# Minibinder variants against a DUF306 domain-containing protein

## The starting design and how it sits

The target was a DUF306 domain-containing protein from Methylocystaceae. The binder was a 79-residue helical minibinder. Structures and outcomes here all came from computation, with nothing measured in a laboratory, so every statement about binding is a prediction.

Target sequence: MIPRRAARARAFWLALAATLPAAEAAGCEAGDPSLVGHYYLSGVMETGSELLLRPDGRFDYMLAYGALDEIASGCWSRRGDMVTLAVSKFEASMDDPMKFDRLELAVTPRGGLSRRFEGGRTGVYSRPRGGR

Starting binder sequence: DDAYKRYEFEFMEGLMKKVRAGEMTAEEAVEAVREKIKEVLEKYKGEPEEERKERAEYLAAMEKTFKRRLKWWLEHKNA

Structure prediction before any mutation:
């Protein structure tokens, strides 16, 4: 008994791939202007961290925790109340259990970015430019 | 002891805040970190040699991390 084959699906895949320009695939989409800025982490003990969300859709990131430091860069985007950092470059001073290739941050009502850490701890990245 | 490590971190965080506020220069902050490390090493000079070595290595790593954090901020604060 031979089941019916799904041989027709592959033709549409090839047509879609031909429409993506290489430059767009290598670059970031412009970021949401309402979230652009330089953010500083608070609410997490022994952890210092900064996040720069750029208008061109790139981000720059650092975190320091004891003797560990790490930096990252890549593209950021917003969908609803979620910001996603898609890492393209990551460097750390040692073996890094906090390494990530993707990070999701929740947009807070005050325009901050909430991050969940190991152990259920939550920190918030805030822009000091509120009222400046 | 974790309490001491937290204290040194909070001291360095305070310095970062002063630098960001324009109340202290980057050079002054690095010197303040070096003076704090000297104070901590003097405070614990009576502990056994192996413990003194471990503490000095940890504090040197903390200073290095602080300097890289400060450099990162200086490079990105106007972006």

The starting design laid helices 1 and 3 against the target. From helix 1, binder R6 and F9 met the target's M45, E46 and T47, while R20 rested on target Y40. Helix 3 supplied most of the contacts. Its A61 and T65 reached target A67, and T65 and R68 both engaged target D69. Further along, R69 and W72 covered strand residues including target G48, E50 and M62. W73 packed on and hydrogen-bonded to target Y40, and H76 sat on target L52 and D60. Each variant below was compared with the incumbent, the best design at that point.

## Helix 3 across D69, M62 and L52

The first variant carried R68Y, and it was expected to be a weaker binder than the starting design, which stayed the incumbent. R68 had packed on target D69 and formed a salt bridge with it. Y68 still touched D69 and added target M62 and I71, but tyrosine has no positive charge to pair with the aspartate, which probably explains the loss.

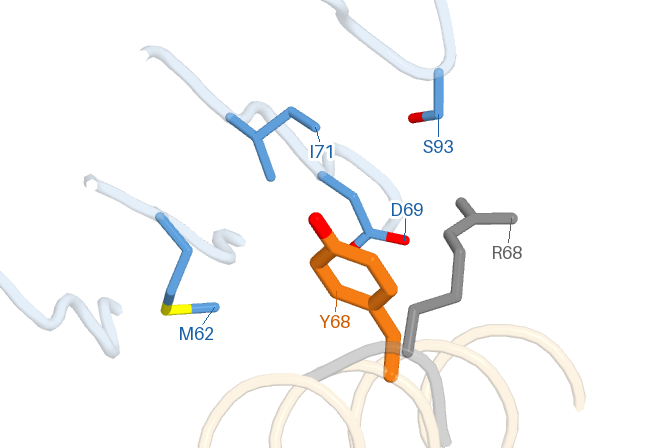
Close-up of R68Y, with the old side chain in gray, the new one in orange and target residues M62, D69, I71 and S93 in blue. Dashes in these pictures mark polar contacts in a single prediction; a bond that most other predictions lack is treated as absent in the text.

W72R came next, and the calculation disfavored it strongly; the incumbent was kept. W72 had packed on target E50, D60, Y61 and M62. The model could not place the variant reliably, so its new contacts cannot be read. The likely cost was the broad aromatic surface, which arginine lacks.

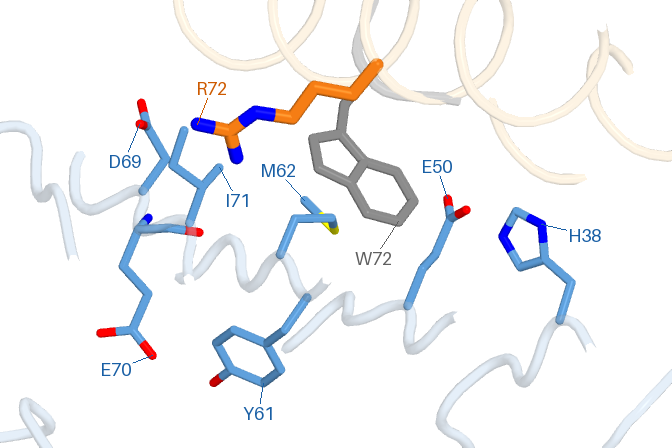
Close-up of W72R, laid onto the earlier design's pose, with target residues H38, E50, Y61, M62, D69, E70 and I71.

With H76T, predicted affinity fell, and the edit was not carried forward. H76 had packed on target L52 and D60. The smaller T76 made only glancing contact with those two and with target H38 and R54. Elsewhere, binder R69 gained a salt bridge with target E50 and W72 reached H38, yet the prediction still worsened, perhaps because threonine filled less of the space.

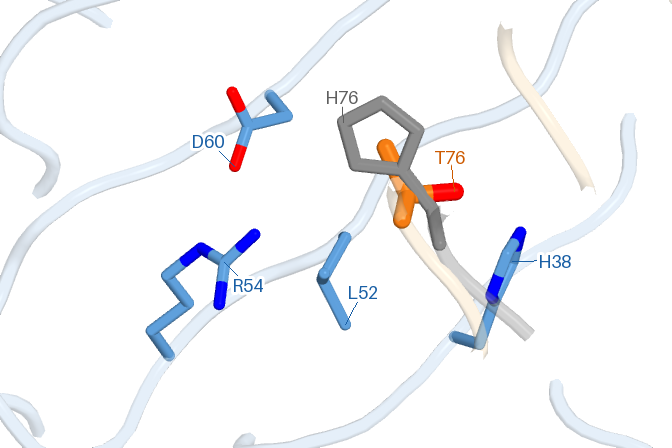
Close-up of H76T, with target residues H38, L52, R54 and D60.

H76Q was tried at the same position, and its predicted affinity fell by a large margin, leaving the incumbent in place. Q76 kept its packing on target D60 and hydrogen-bonded to target R54, but no longer packed on L52. Binder R69 again gained a salt bridge with target E50. Losing contact with a nonpolar leucine may have mattered, though the contacts alone don't account for so large a drop.

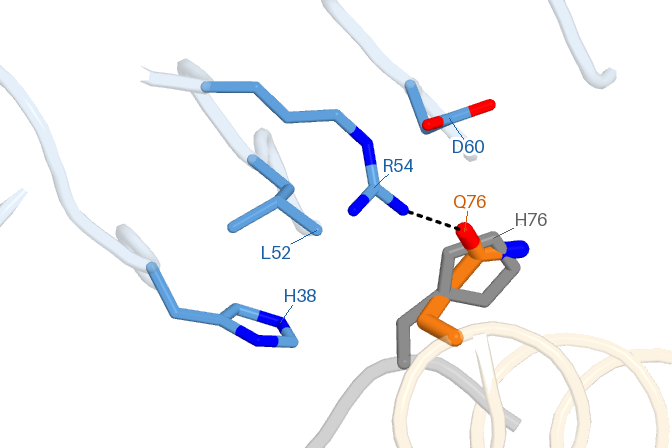
Close-up of H76Q, with target residues H38, L52, R54 and D60.

R68K left predicted affinity essentially level, and the incumbent still stood. K68 preserved both the packing on target D69 and the salt bridge, while binder T65 lost its hydrogen bond to the backbone of target A67. Lysine carries the same positive charge as arginine, which plausibly explains why this exchange was tolerated when tyrosine was not.

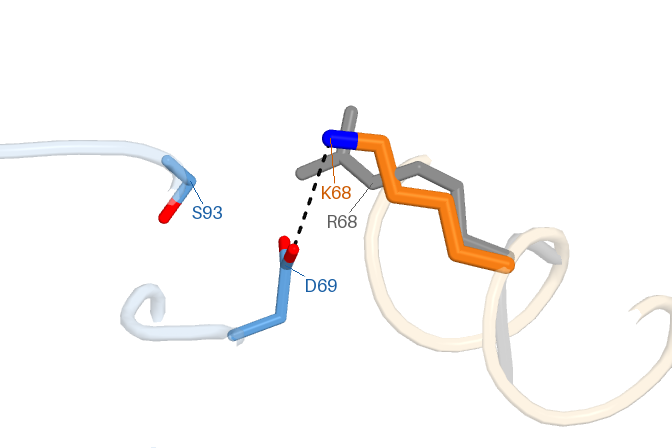
Close-up of R68K, with target residues D69 and S93.

## Positions 69 and 76 over the strands

The variant with R69W was expected to be a stronger binder, and it became the new incumbent. R69 had packed on target G48 and M62. W69 held both contacts, extended to target A64 and hydrogen-bonded to target E50, although binder A61 lost its packing on A67. The larger aromatic surface probably suited this partly nonpolar patch.

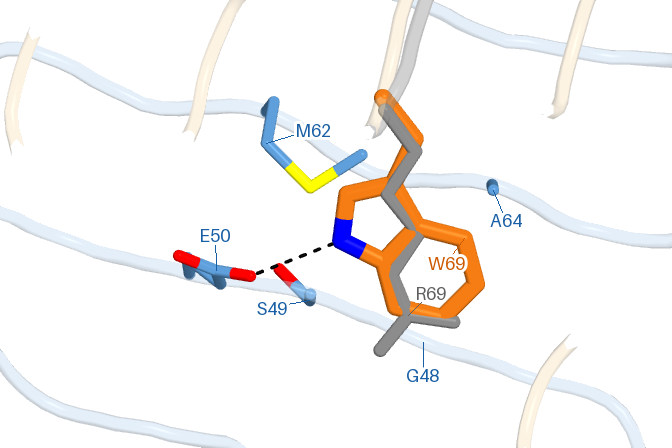
Close-up of R69W, with target residues G48, S49, E50, M62 and A64.

On that background, H76L was disfavored by the calculation, so H76 remained. L76 packed on target L52 and D60 just as histidine had. The changes lay elsewhere: binder R20 gained a salt bridge with target E50, R6 lost one with target E46, and W73 lost both its packing on target Y40 and its hydrogen bond to it. That disturbance around Y40 may have contributed, since the contacts at position 76 itself don't explain the result.

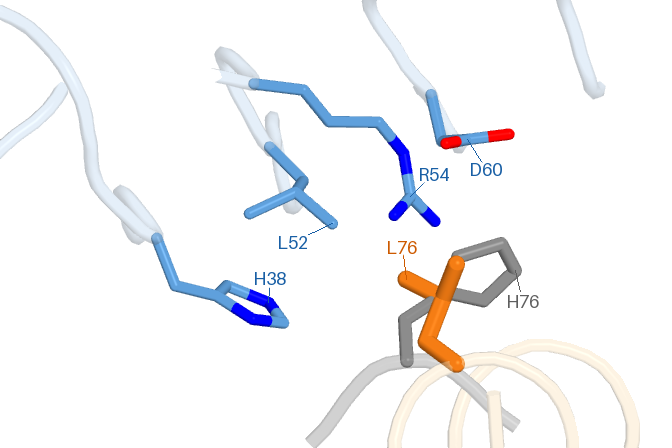
Close-up of H76L, with target residues H38, L52, R54 and D60.

## Helix 1 and the G66–A67 loop

One variant combined E13K and T65V, and predicted affinity rose, so both edits were carried forward. E13 had made no steady target contact, whereas the side chain of K13 hydrogen-bonded to the backbone of target V44 and T47 and packed on T47. V65 gave up T65's hydrogen bonds to target A67 and D69 but packed on A64, A67 and D69. Binder F9 also gained target Y65 and G66, and E10 gained M45. The new lysine contacts offer a plausible reason, but this variant could not divide the credit between its two edits.

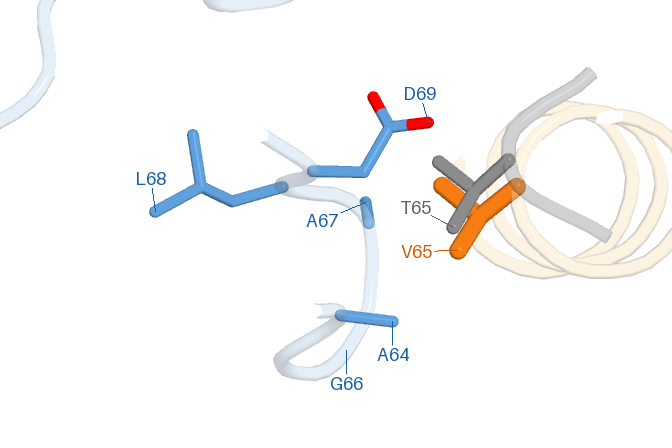
Close-up of T65V, with target residues A64, G66, A67, L68 and D69.

M62Q, an edit to the binder's own M62, brought no real change in predicted affinity and was not adopted. The binder's M62 had only grazed target G66. Q62 packed on target G66 and A67, but binder Y58 lost its packing on G66. The gain and the loss may have offset each other.

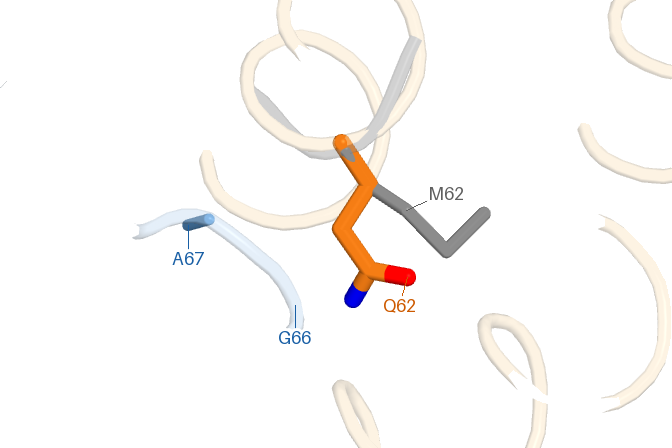
Close-up of the binder edit M62Q, with target residues G66 and A67.

V65Y and A79Q were made together, and the pair was expected to be a much weaker binder; neither was kept. Y65 packed only on target A67, losing the contacts V65 had with A64 and D69. At the binder's end, A79 had lightly touched target L52 and R54, and Q79 hydrogen-bonded to R54. The bulk of tyrosine may have fitted poorly beside A64, but the two edits were not separated.

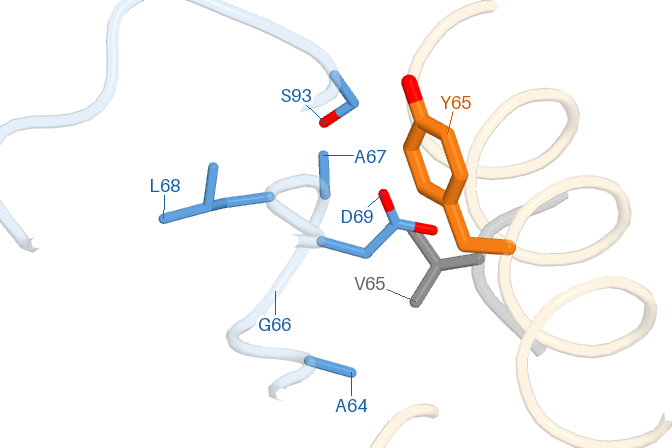
Close-up of V65Y, with target residues A64, G66, A67, L68, D69 and S93.

R6K was neither favored nor disfavored by the calculation, and R6 stayed. In the incumbent, R6 packed on target E46 and formed a salt bridge with it. K6 kept the packing without the salt bridge, which suggests that this ion pair contributed little to the prediction.

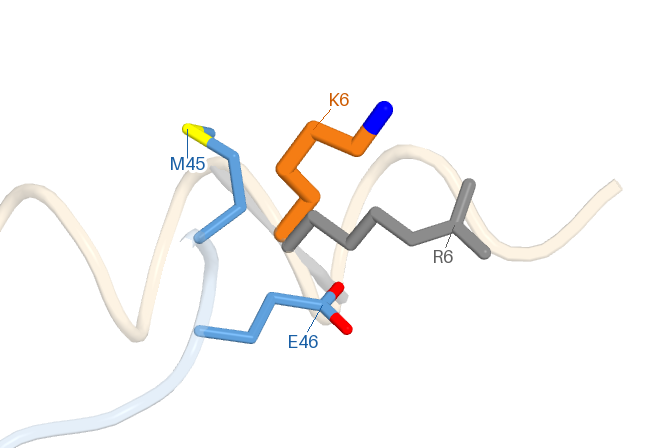
Close-up of R6K, with target residues M45 and E46.

## Around Y40, E50 and the outer face of helix 1

For W72F, predicted affinity held steady, and the incumbent kept its tryptophan. F72 packed on the same four target residues: E50, D60, Y61 and M62. Phenylalanine is smaller but still aromatic and nonpolar, which probably explains why it served where arginine had not.

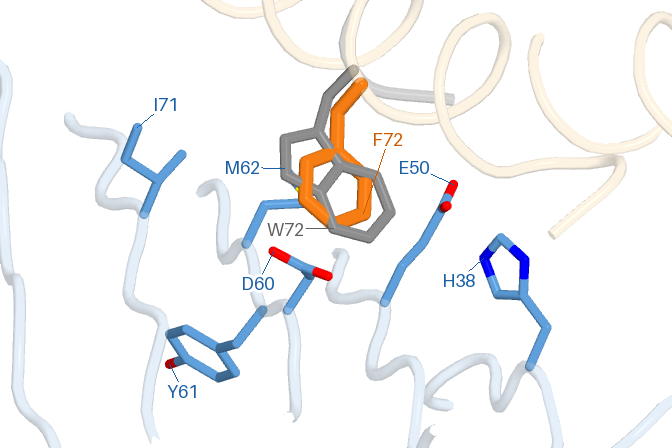
Close-up of W72F, with target residues H38, E50, D60, Y61, M62 and I71.

R20M and W73R were introduced together, and the calculation disfavored the combination heavily, so both were dropped. M20 lost R20's packing on target Y40. R73 still packed on Y40 and E50 and gained a salt bridge with E50, but W73's hydrogen bond to Y40 was gone. Binder F9 also lost target Y65 and G66, and E10 lost M45. Reduced aromatic contact near Y40 is one possible cause, but the share of each edit is unknown.

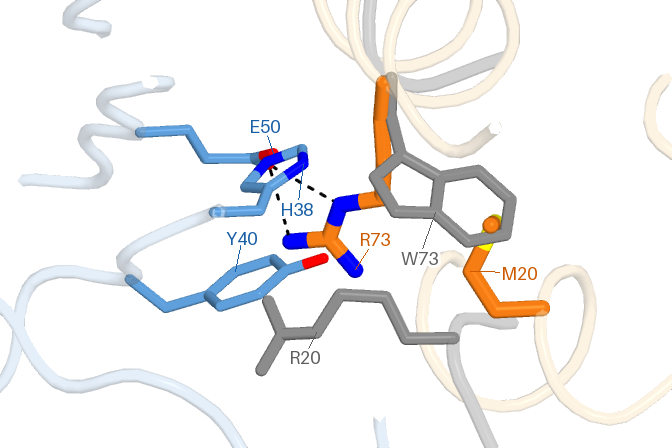
Close-up of W73R and R20M, with target residues H38, Y40 and E50.

R6N came out about even with the incumbent and was not taken up. N6 replaced the salt bridge to target E46 with a hydrogen bond and still packed on it. Like R6K, this variant suggested that a full positive charge was not needed here.

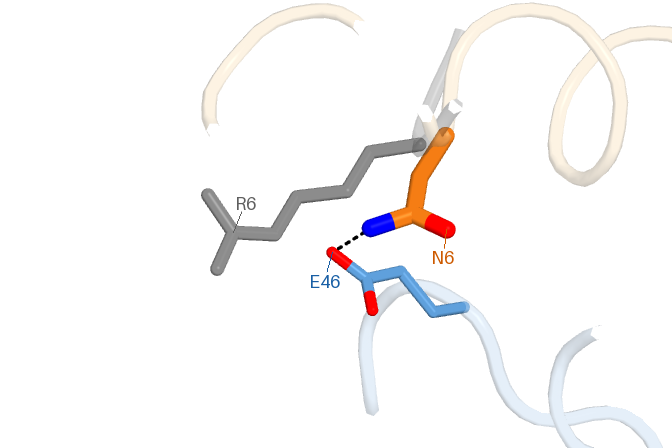
Close-up of R6N, with target residue E46.

E8S was favored by the calculation and became part of the incumbent. Neither E8 nor S8 had a steady target contact, so the contacts do not explain the improvement.

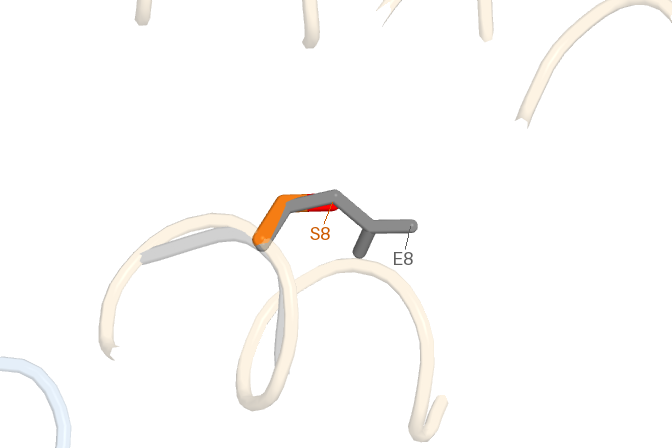
Close-up of E8S, with no target residue close enough to be drawn.

## Positions 65 and 68 revisited

V65T made no appreciable difference to predicted affinity, and V65 was retained. T65 packed on target A64, A67 and D69 as valine had, and recovered the hydrogen bonds to D69 and the backbone of A67. The similar size of the two side chains may matter more than those hydrogen bonds.

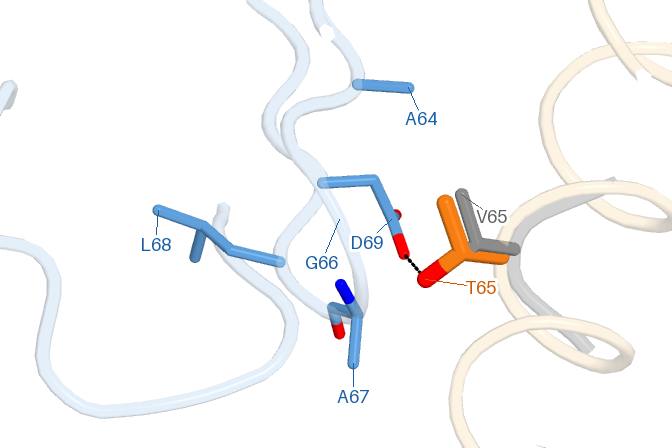
Close-up of V65T, with target residues A64, G66, A67, L68 and D69.

R68Y was tried again on the newer background and was expected to be a far weaker binder; R68 stayed. The incumbent's R68 formed a salt bridge with target D69. No dependable placement emerged for Y68, but loss of the positive charge remains the likely reason, in line with the earlier results at this position.

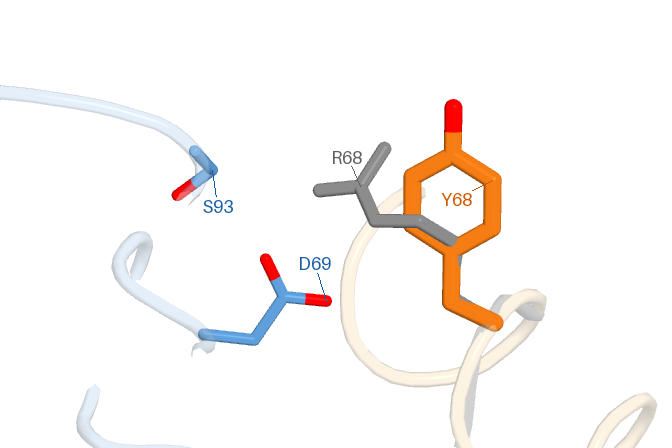
Close-up of R68Y, laid onto the earlier design's pose, with target residues D69 and S93.

## Position 13 beside V44–T47

With K13F, predicted affinity dropped sharply, and the lysine was kept. K13 had hydrogen-bonded to the backbone of target V44 and T47 and packed on T47. The model gave no trustworthy position for F13. Phenylalanine's side chain cannot form hydrogen bonds of that kind, a probable part of the cost.

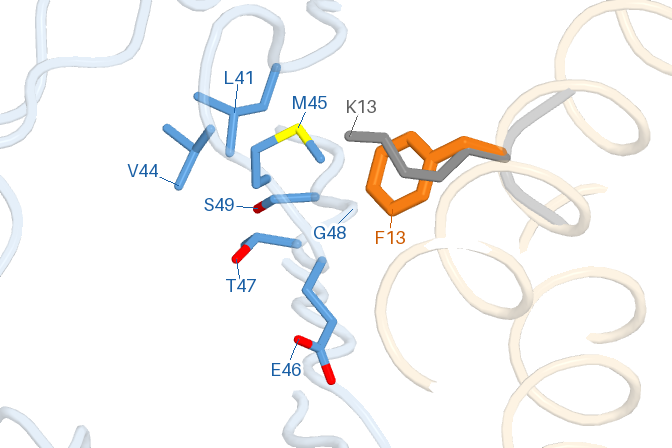
Close-up of K13F, laid onto the earlier design's pose, with target residues L41, V44, M45, E46, T47, G48 and S49.

E10Q and K13Y were combined, and the calculation disfavored them by a wide margin, so the incumbent was unchanged. E10 had packed on target M45 and hydrogen-bonded to the backbone of E46, next to K13's own contacts. Neither new side chain could be placed with confidence. Loss of the lysine may well have hurt, as with K13F, but the effect of E10Q was not isolated.

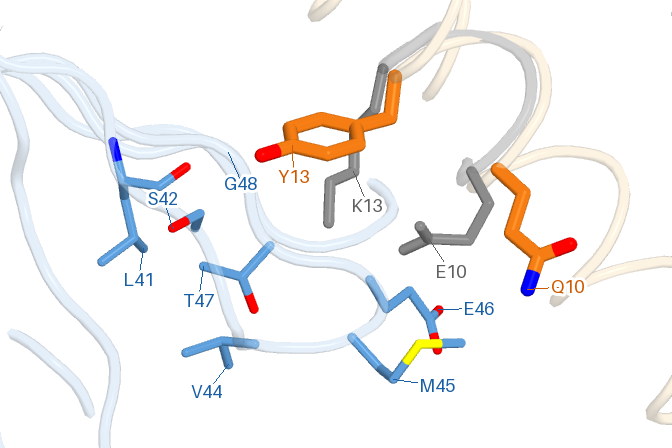
Close-up of K13Y and E10Q, laid onto the earlier design's pose, with target residues L41, S42, V44, M45, E46, T47 and G48.

## The final design

The overall best design carried R69W, E13K, T65V and E8S, and was expected to be a far stronger binder than the starting design.

Final binder sequence: DDAYKRYSFEFMKGLMKKVRAGEMTAEEAVEAVREKIKEVLEKYKGEPEEERKERAEYLAAMEKVFKRWLKWWLEHKNA

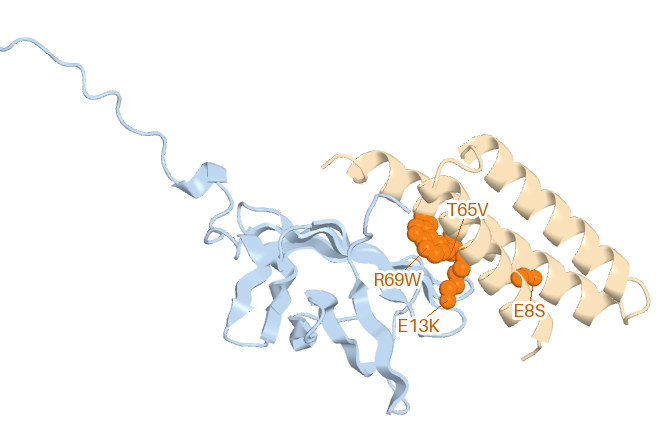
The whole final complex, with the target in pale blue, the binder in pale orange and the side chains that differ from the start as orange spheres.

## What this target wants from a binder

The predictions favor a broad aromatic face on helix 3. Tryptophan at 69 covers target G48 and M62, and position 72 accepts tryptophan or phenylalanine but not arginine. W73 appears useful beside target Y40, though its replacement was tested only together with R20M.

Position 68 favors a positive charge facing target D69: arginine and lysine scored alike, while tyrosine fell short on both backgrounds. Position 65 favors a small side chain; valine and threonine were equivalent, and tyrosine did badly in a paired variant. Histidine is the best choice seen at 76, where threonine, glutamine and leucine all lowered predicted affinity, for reasons the contacts only partly show.

On helix 1, lysine at 13 is favored for reaching the backbone of target V44 and T47. Aromatic replacements there are best avoided, although the tyrosine result also included E10Q. Position 6 is permissive, as is the binder's position 62 to the one change tried. The benefit of serine at 8 is best treated as an unexplained prediction, not a general rule.